Antibody edits against a DUF465 domain-containing protein

The target is a DUF465 domain-containing protein from Alphaproteobacteria. Its site is mostly helical, mixing charged and nonpolar side chains, with an adjoining loop. The binder is an antibody Fv. Every structure and binding change here is a computational prediction, not an observation.

Target: MTDERTQCLAHSRHYCADRLVEVKDEIARFQDESHALKAKLETAADEAALSLIRRRRRFLGRRLEELKAERAALATELEASTLQLSTPAKLPEATGVRQ

Starting design: VH: EVQLVQSGAEVKKPGESLRISCKGSGYSFIYYYISWVRQMPGKGLEWMGRILPVNSDTNYSPSFQGHVTLSADKSISTAYLQWSSLKASDTAIYYCARRNPSPGEPRYSWGQGTLVTVSS VL: DIQMTQSPSSLSASVGDRVTITCRASQSVLMVLNWYQQKPGKAPKLLIYAAIGLQSGVPSRFSGRLSGTDFTLTISSLQPEDFATYYCQQYLNPPYTFGQGTKVEIK

Backbone model:
């Protein structure tokens, strides 16, 4: 999480906006997969199949936690960037100039 | 290359049903949202809703909730926009669109649009 | 739901003019805003993403800025091919609402 926040600050602000949209879509996909696997778990089945489903769901759970934390960090950074871009106090002649 | 190809123009009467299509190619169709956008004659763009084909997860704009149905056929990589009973006010051009992943060429792919005319 | 209020509804300008179009979000969209150009009979074309990012292949005379929930699209020197209708769209949360559009016409 800290590394991703540092990369966001080191990259252009529009990178963070693009990444936020991607993260939100990834979360939706992984949540849907995890829910589908839960339904399969509830069926009586052989132990090898159950073990694979449980392992995949654990992986998705860890990945979802990471993605949700990244989503929150990106939202915080974009909120701060919006404030920065809205306050051009240090660039009085910078109309039309991108920095 | 991502392409979205829509079905042809339709001329219909009020009360008739209709399903128009958007066929996606050049990407893993089922893992990406497809959005639908309406444009009435002489009017602006209106976001109608989106669907994720893998699980039919949908979001509708409140203006279209209950009036249209979004669906997809994963086996033929096709998304659908459907009315059970058309109104004259459904006369519009309908676009499908998809946001491409960050490293993609254009950031969005748009279908060519489907003109639907509903008149007596 | 996030409403996008775009102004003006239309404007007349001459080739070479500086044109500014504004869009206000009813709540924060965290810079997650597109600007589109649309010509009659054609699908919309993305110009600006993330409020400030220039889409590849779009001329540098197009630029985006923001202040809080106010967003602007600027065409620094209007060209004949720029006469079109322009739309903003927030894409942070569904419904991904558009502004009502701004028609840019030849004076």
């Amino acid at each position: 999480m800290t590394d991703e926040r540092t990369q966001c600050l080191a990259h252009s602000r529009h990178y963070c906006a693009d990444r936020l949209v991607e993260v939100k879509d990834e979360i939706a996909r992984f949540q849907d997969e995890s829910h589908a696997l839960k339904a399969k778990l509830e069926t009586a089945a052989d132990e090898a199949a159950l073990s694979l489903i449980r392992r995949r769901r654990r992986f998705l759970g860890r990945r979802l936690e990471e993605l949700k934390a990244e989503r929150a960090a990106l939202a915080t950074e974009l909120e701060a960037s919006t404030l920065q871009l809205s306050t051009p106090a240090k660039l009085p002649e910078a109309t039309g100039v991108r920095q | 290359e991502v392409q979205l190809v829509q079905s042809g123009a339709e001329v219909k009467k009020p009360g008739e049903s209709l399903r128009i299509s958007c066929k996606g190619s050049g990407y893993s169709f089922i893992y990406y949202y497809i959005s639908w956008v309406r444009q009435m004659p002489g009017k602006g763009l209106e976001w109608m809703g989106r669907i994720l084909p893998v699980n039919s997860d949908t979001n509708y704009s409140p203006s279209f909730q209950g009036h249209v149905t979004l669906s997809a056929d994963k086996s033929i990589s096709t998304a659908y926009l459907q009315w059970s009973s058309l109104k004259a006010s459904d006369t519009a051009i309908y676009y499908c669109a998809r946001r491409n992943p960050s490293p993609g060429e254009p950031r969005y792919s748009w279908g060519q649009g489907t003109l639907v005319t509903v008149s007596s | 739901d996030i409403q996008m209020t775009q102004s003006p509804s239309s404007l007349s300008a001459s080739v070479g003019d500086r044109v500014t179009i504004t869009c206000r979000a009813s709540q924060s969209v965290l810079m997650v805003l597109n600007w589109y150009q649309q010509k009659p009979g054609k699908a919309p074309k993305l110009l600006i993403y993330a409020a400030i990012g220039l889409q590849s292949g779009v001329p540098s005379r197009f630029s985006g800025r923001l202040s809080g929930t106010d967003f602007t699209l600027t065409i620094s020197s209007l060209q004949p091919e720029d006469f079109a209708t322009y739309y903003c769209q927030q894409y942070l949360n569904p419904p991904y609402t558009f502004g009502q559009g701004t028609k840019v016409e030849i004076k």

Numbering is sequential along each chain. Binder residues are labelled heavy-chain or light-chain; all others are the target's. Each trial edits the parent, the best design so far.

1. Q: If heavy-chain Ser102His and Arg107Asn and light-chain Ala50Gln were made, would the binder lose grip? A: Yes, its predicted grip loosens sharply, and no reliable complex emerges. In the parent, heavy-chain Ser102 makes a backbone hydrogen bond to Glu22, heavy-chain Arg107 forms a salt bridge with Asp18, and light-chain Ala50 rests against His14. Losing the charge pair or crowding His14 could each contribute.

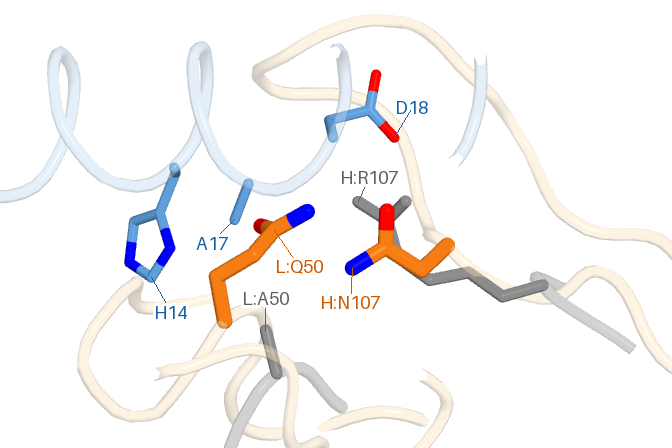
Light-chain Ala50Gln and heavy-chain Arg107Asn near His14 and Asp18, with old side chains gray, new ones orange and target residues blue. These views use one predicted model apiece and draw its polar contacts as dashes; the text goes by what most predictions agree on, which may be fewer bonds.

2. Q: Would you expect light-chain Leu30Ile and Tyr91Glu to help engage the target? A: No, they should greatly hinder engagement, and the pose becomes uncertain. The parent's light-chain Leu30 lies against Ala75, Leu78 and Glu79, and light-chain Tyr91 covers Val21. A carboxylate probably suits that valine poorly, though isoleucine's different branching may also matter.

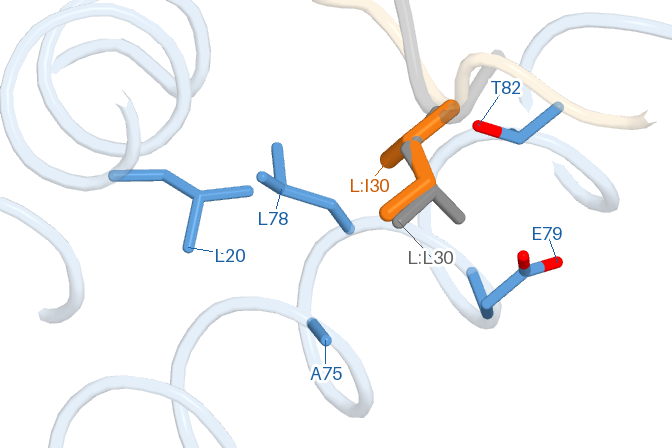
Light-chain Leu30Ile beside Ala75, Leu78 and Glu79.

3. Q: Is binding enhanced by light-chain Val32Ile and Leu92Gln? A: No, predicted binding is diminished. The longer light-chain Ile32 settles against Ala17, Leu20 and Val21, which valine only grazes, and light-chain Gln92 keeps the backbone hydrogen bond to Lys24. However, the pose shifts: light-chain Met31 and Ile52 gain His14, while the light chain loses packing on Thr82, Leu85 and Ser86. That trade may outweigh the local gain.

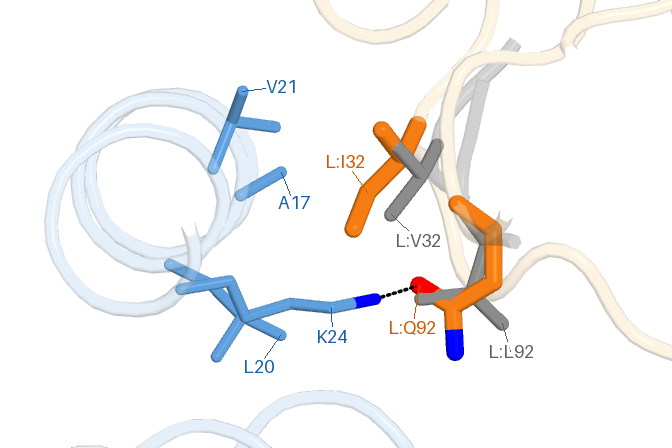
Light-chain Val32Ile and Leu92Gln with Ala17, Leu20, Val21 and Lys24.

4. Q: If you tried light-chain Met31Ser, Ala50Tyr and Leu92Gln, what would you anticipate? A: A steep predicted decline, without a dependable pose. Serine offers little to replace light-chain Met31's packing on Arg13 and Leu85, and tyrosine may be too bulky beside His14. The glutamine still permits a complex in trial 3, so it is unlikely to be the whole cause.

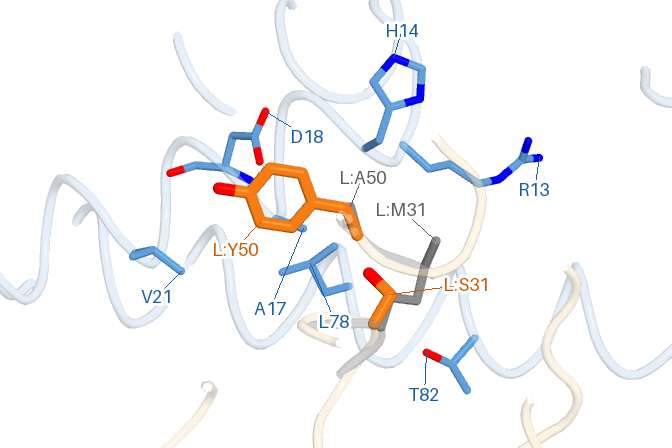
Light-chain Met31Ser and Ala50Tyr near Arg13 and His14, overlaid on the parent's pose.

5. Q: Would a variant with heavy-chain Tyr33Phe and light-chain Tyr49Lys and Gly53Pro lose grip? A: Yes, its modelled grip loosens. Heavy-chain Phe33 still meets Asp25, and light-chain Pro53, like glycine, only brushes His14. Light-chain Lys49 adds a salt bridge to Asp18 but gives up tyrosine's contact with His14, and light-chain Ser67 leaves Ser86. The new charge pair apparently cannot offset the other changes.

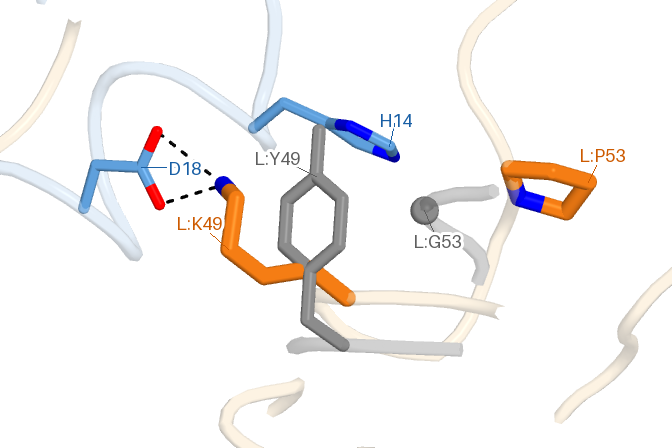
Light-chain Tyr49Lys and Gly53Pro with His14 and Asp18.

6. Q: Would you expect heavy-chain Tyr33Ala and Arg99Asn and light-chain Tyr49Thr to help engagement? A: No, they should hinder it. The shortened heavy-chain residues lose Asp25 and Val21 respectively, and light-chain Thr49 keeps His14 but not Asp18. As the binder shifts, light-chain Met31 gains Thr82, but contacts with Glu22 and Ser86 disappear. These smaller side chains probably lack the necessary reach.

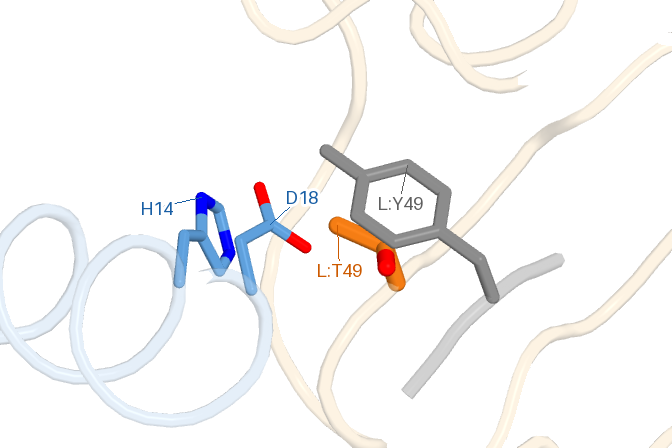
Light-chain Tyr49Thr beside His14 and Asp18.

7. Q: Is binding enhanced by heavy-chain Arg99Ala and light-chain Tyr91Phe? A: No, it is predicted to be greatly diminished, with no trustworthy placement. Both original residues press on Val21. Alanine removes a long, charged side chain near acidic Asp18 and Glu22, while phenylalanine drops only a hydroxyl. The former looks more disruptive, but neither is tested alone.

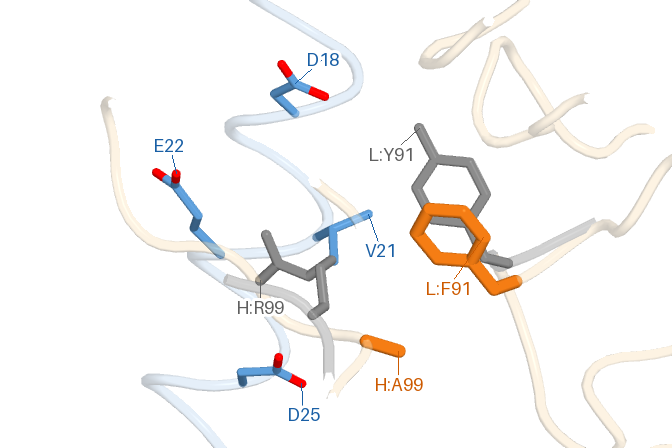
Heavy-chain Arg99Ala and light-chain Tyr91Phe near Asp18, Val21 and Glu22, overlaid on the parent's pose.

8. Q: What would you anticipate from heavy-chain Arg99Tyr and light-chain Met31Trp? A: A large decline in computed binding, and an unresolved pose. Rigid rings replace two flexible side chains, one lying on Val21 and the other on Arg13 and Leu85. The rings may fit badly, and heavy-chain position 99 again loses its charge.

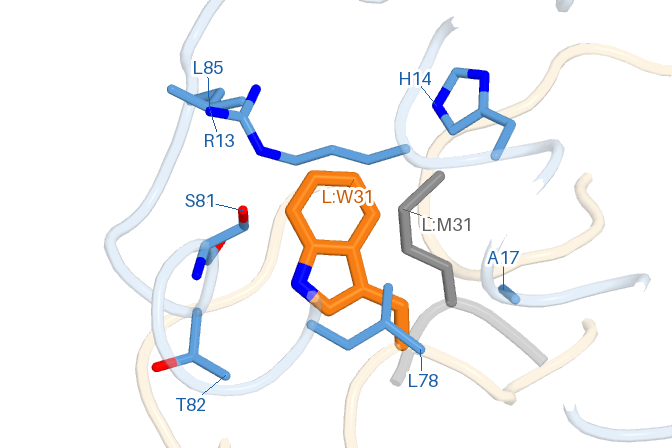
Light-chain Met31Trp among Arg13, Leu78, Thr82 and Leu85.

9. Q: If heavy-chain Tyr33Ser and Pro106Gly and light-chain Met31Phe were made, would the binder lose grip? A: Yes, its predicted grip loosens severely, leaving no credible complex. Serine removes the ring that meets Asp25, and phenylalanine puts another aromatic beside Arg13. Heavy-chain Pro106 has no lasting target contact, but glycine could make its CDR-H3 loop floppier.

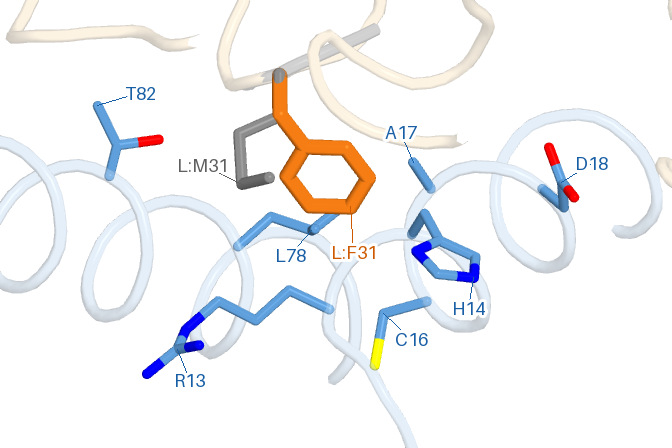
Light-chain Met31Phe near Arg13, Ala17 and Leu78, overlaid on the parent's pose.

10. Q: Would you expect heavy-chain Pro101Ile and light-chain Ile52Thr and Leu92Ala to help engagement? A: No, they should hinder it. Heavy-chain position 101 still only skims Glu22, and light-chain Ala92 retains the backbone bond to Lys24. Light-chain Thr52 turns a glancing contact with His14 into a hydrogen bond. However, heavy-chain Ser102 loses its bond to Glu22 and light-chain Tyr49 leaves Asp18, which may cost more.

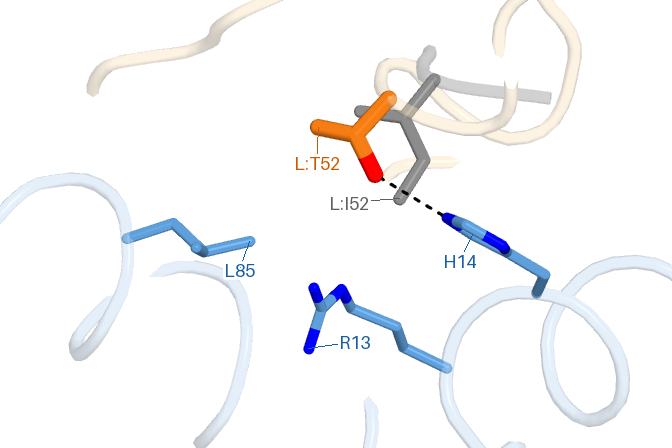
Light-chain Ile52Thr with Arg13, His14 and Leu85.

11. Q: Is binding enhanced by heavy-chain Arg50Leu and Asn55Leu? A: No, modelled binding is diminished. Heavy-chain Arg50's salt bridge to Asp25 vanishes, as does heavy-chain Asn55's hydrogen bond to Asp32. The first leucine finds no stable partner, and the second merely grazes Arg29 and Glu33. This charged stretch seems to favor polar partners.

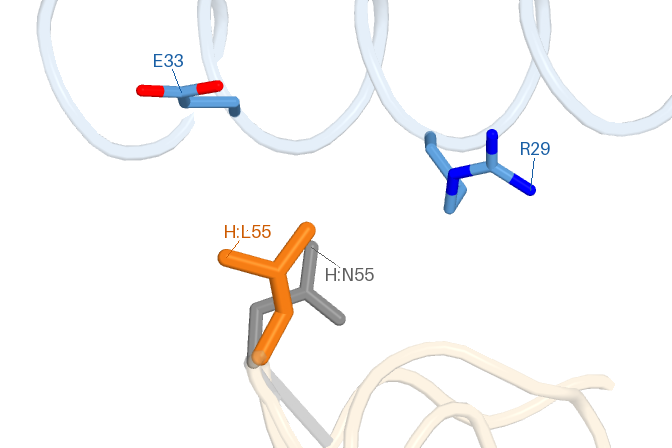
Heavy-chain Asn55Leu near Arg29 and Glu33, with the parent overlaid on the variant's pose.

12. Q: If you tried heavy-chain Tyr33Leu and light-chain Gly53Ala and Asn93Gln, what would you anticipate? A: A major predicted decline, with the pose in doubt. Leucine replaces the ring on Asp25, alanine adds a methyl near His14, and glutamine lengthens the side chain that hydrogen-bonds to Lys24. The parent's contacts do not explain why such modest changes cost so much.

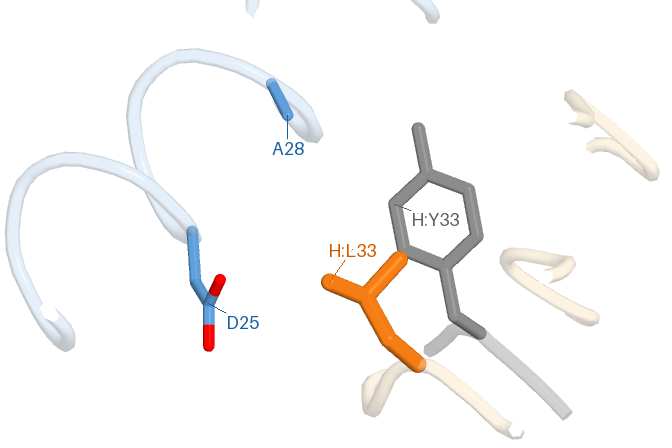
Heavy-chain Tyr33Leu beside Asp25 and Ala28.

13. Q: Would a variant with light-chain Met31Val and Asn93Tyr lose grip? A: Yes, its computed grip loosens greatly, and no convincing arrangement is found. Valine may be too short to replace methionine against Arg13 and Leu85, while tyrosine may be too large to reproduce asparagine's hydrogen bond to Lys24.

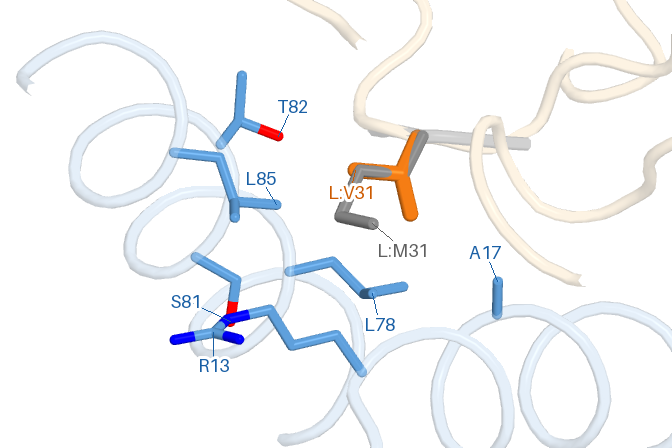
Light-chain Met31Val near Arg13, Leu78 and Leu85, overlaid on the parent's pose.

14. Q: Would you expect light-chain Met31Ile, Val32Ile and Tyr96Arg to help engagement? A: Yes, they should help, and all three are carried forward. Light-chain Ile31 keeps Arg13 and trades Leu85 for Leu78 and Thr82, while light-chain Ile32 packs against Ala17 and Val21. Light-chain Arg96 forms a salt bridge with Asp25, where tyrosine has no steady contact. The pose shifts: heavy-chain Tyr33 hydrogen-bonds to Arg29, heavy-chain Asp57 rests against it, and light-chain Ile52 picks up Leu85. The heavy chain loses contacts with Val21 and Glu22, and the light chain with Ala75. Aliphatic packing and charge pairing plausibly cooperate, but no edit earns separate credit; light-chain Val32Ile also appears in the declining variant of trial 3.

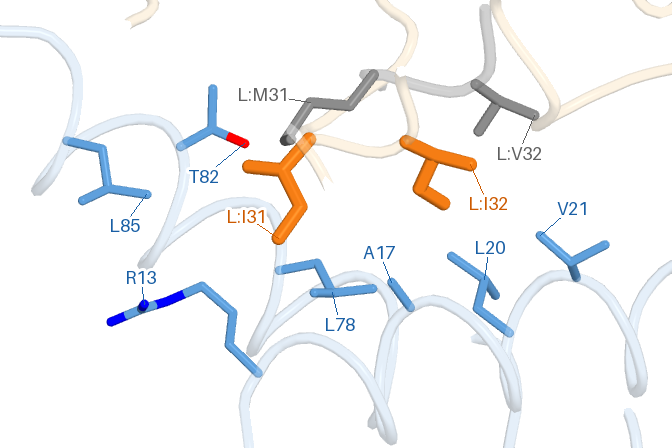
Light-chain Met31Ile and Val32Ile with Arg13, Ala17, Val21, Leu78 and Thr82.

15. Q: Is binding enhanced by heavy-chain Asp57Asn and light-chain Gly53Asn? A: Yes, predicted binding is enhanced, and both edits are kept. Heavy-chain Asn57 stays against Arg29 and adds a hydrogen bond to Asp32. In the starting design, the aspartate sits close to that like charge, so a neutral amide may relieve repulsion. Light-chain Asn53 packs against His14, where glycine has no steady contact. Either edit or both could be responsible.

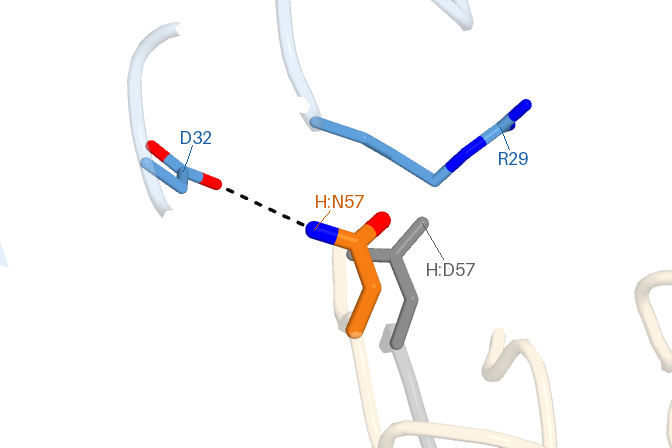
Heavy-chain Asp57Asn with Arg29 and Asp32.

The best design is that of trial 15, combining heavy-chain Asp57Asn with light-chain Met31Ile, Val32Ile, Gly53Asn and Tyr96Arg. It is predicted to bind far better than the start, with a confidently modelled interface.

Final design: VH: EVQLVQSGAEVKKPGESLRISCKGSGYSFIYYYISWVRQMPGKGLEWMGRILPVNSNTNYSPSFQGHVTLSADKSISTAYLQWSSLKASDTAIYYCARRNPSPGEPRYSWGQGTLVTVSS VL: DIQMTQSPSSLSASVGDRVTITCRASQSVLIILNWYQQKPGKAPKLLIYAAINLQSGVPSRFSGRLSGTDFTLTISSLQPEDFATYYCQQYLNPPRTFGQGTKVEIK

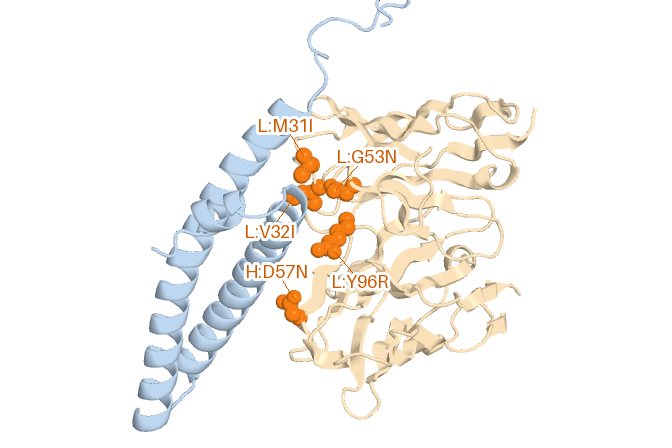
The final complex, with the target pale blue, the binder pale orange and side chains that differ from the start as orange spheres.

What does this target want? Because edits come in groups, single-position preferences remain inferences. The predictions favor positive charges facing its aspartates: heavy-chain Arg50 and light-chain Arg96 at Asp25, and heavy-chain Arg99 and Arg107 at Asp18. They also favor neutral hydrogen-bonding groups, with heavy-chain Tyr33 at Arg29, heavy-chain Asn57 at Asp32 and light-chain Asn93 at Lys24.

The patch spanning Ala17, Val21, Leu78, Thr82 and Leu85 suits medium aliphatic side chains, supplied by light-chain Leu30, Ile31, Ile32, Ile52 and Leu66, with light-chain Tyr91 covering Val21. Light-chain Tyr49, Ala50 and Asn53 surround His14, and the light-chain framework backbone bonds to Ser86 and Thr87.

The predictions argue against removing the arginines or placing acids near Val21 or Asp32. They also disfavor bulk at light-chain position 50, and aromatic or short side chains at light-chain position 31. A new contact is not enough by itself, since several variants gain one, lose others and are predicted to bind more weakly.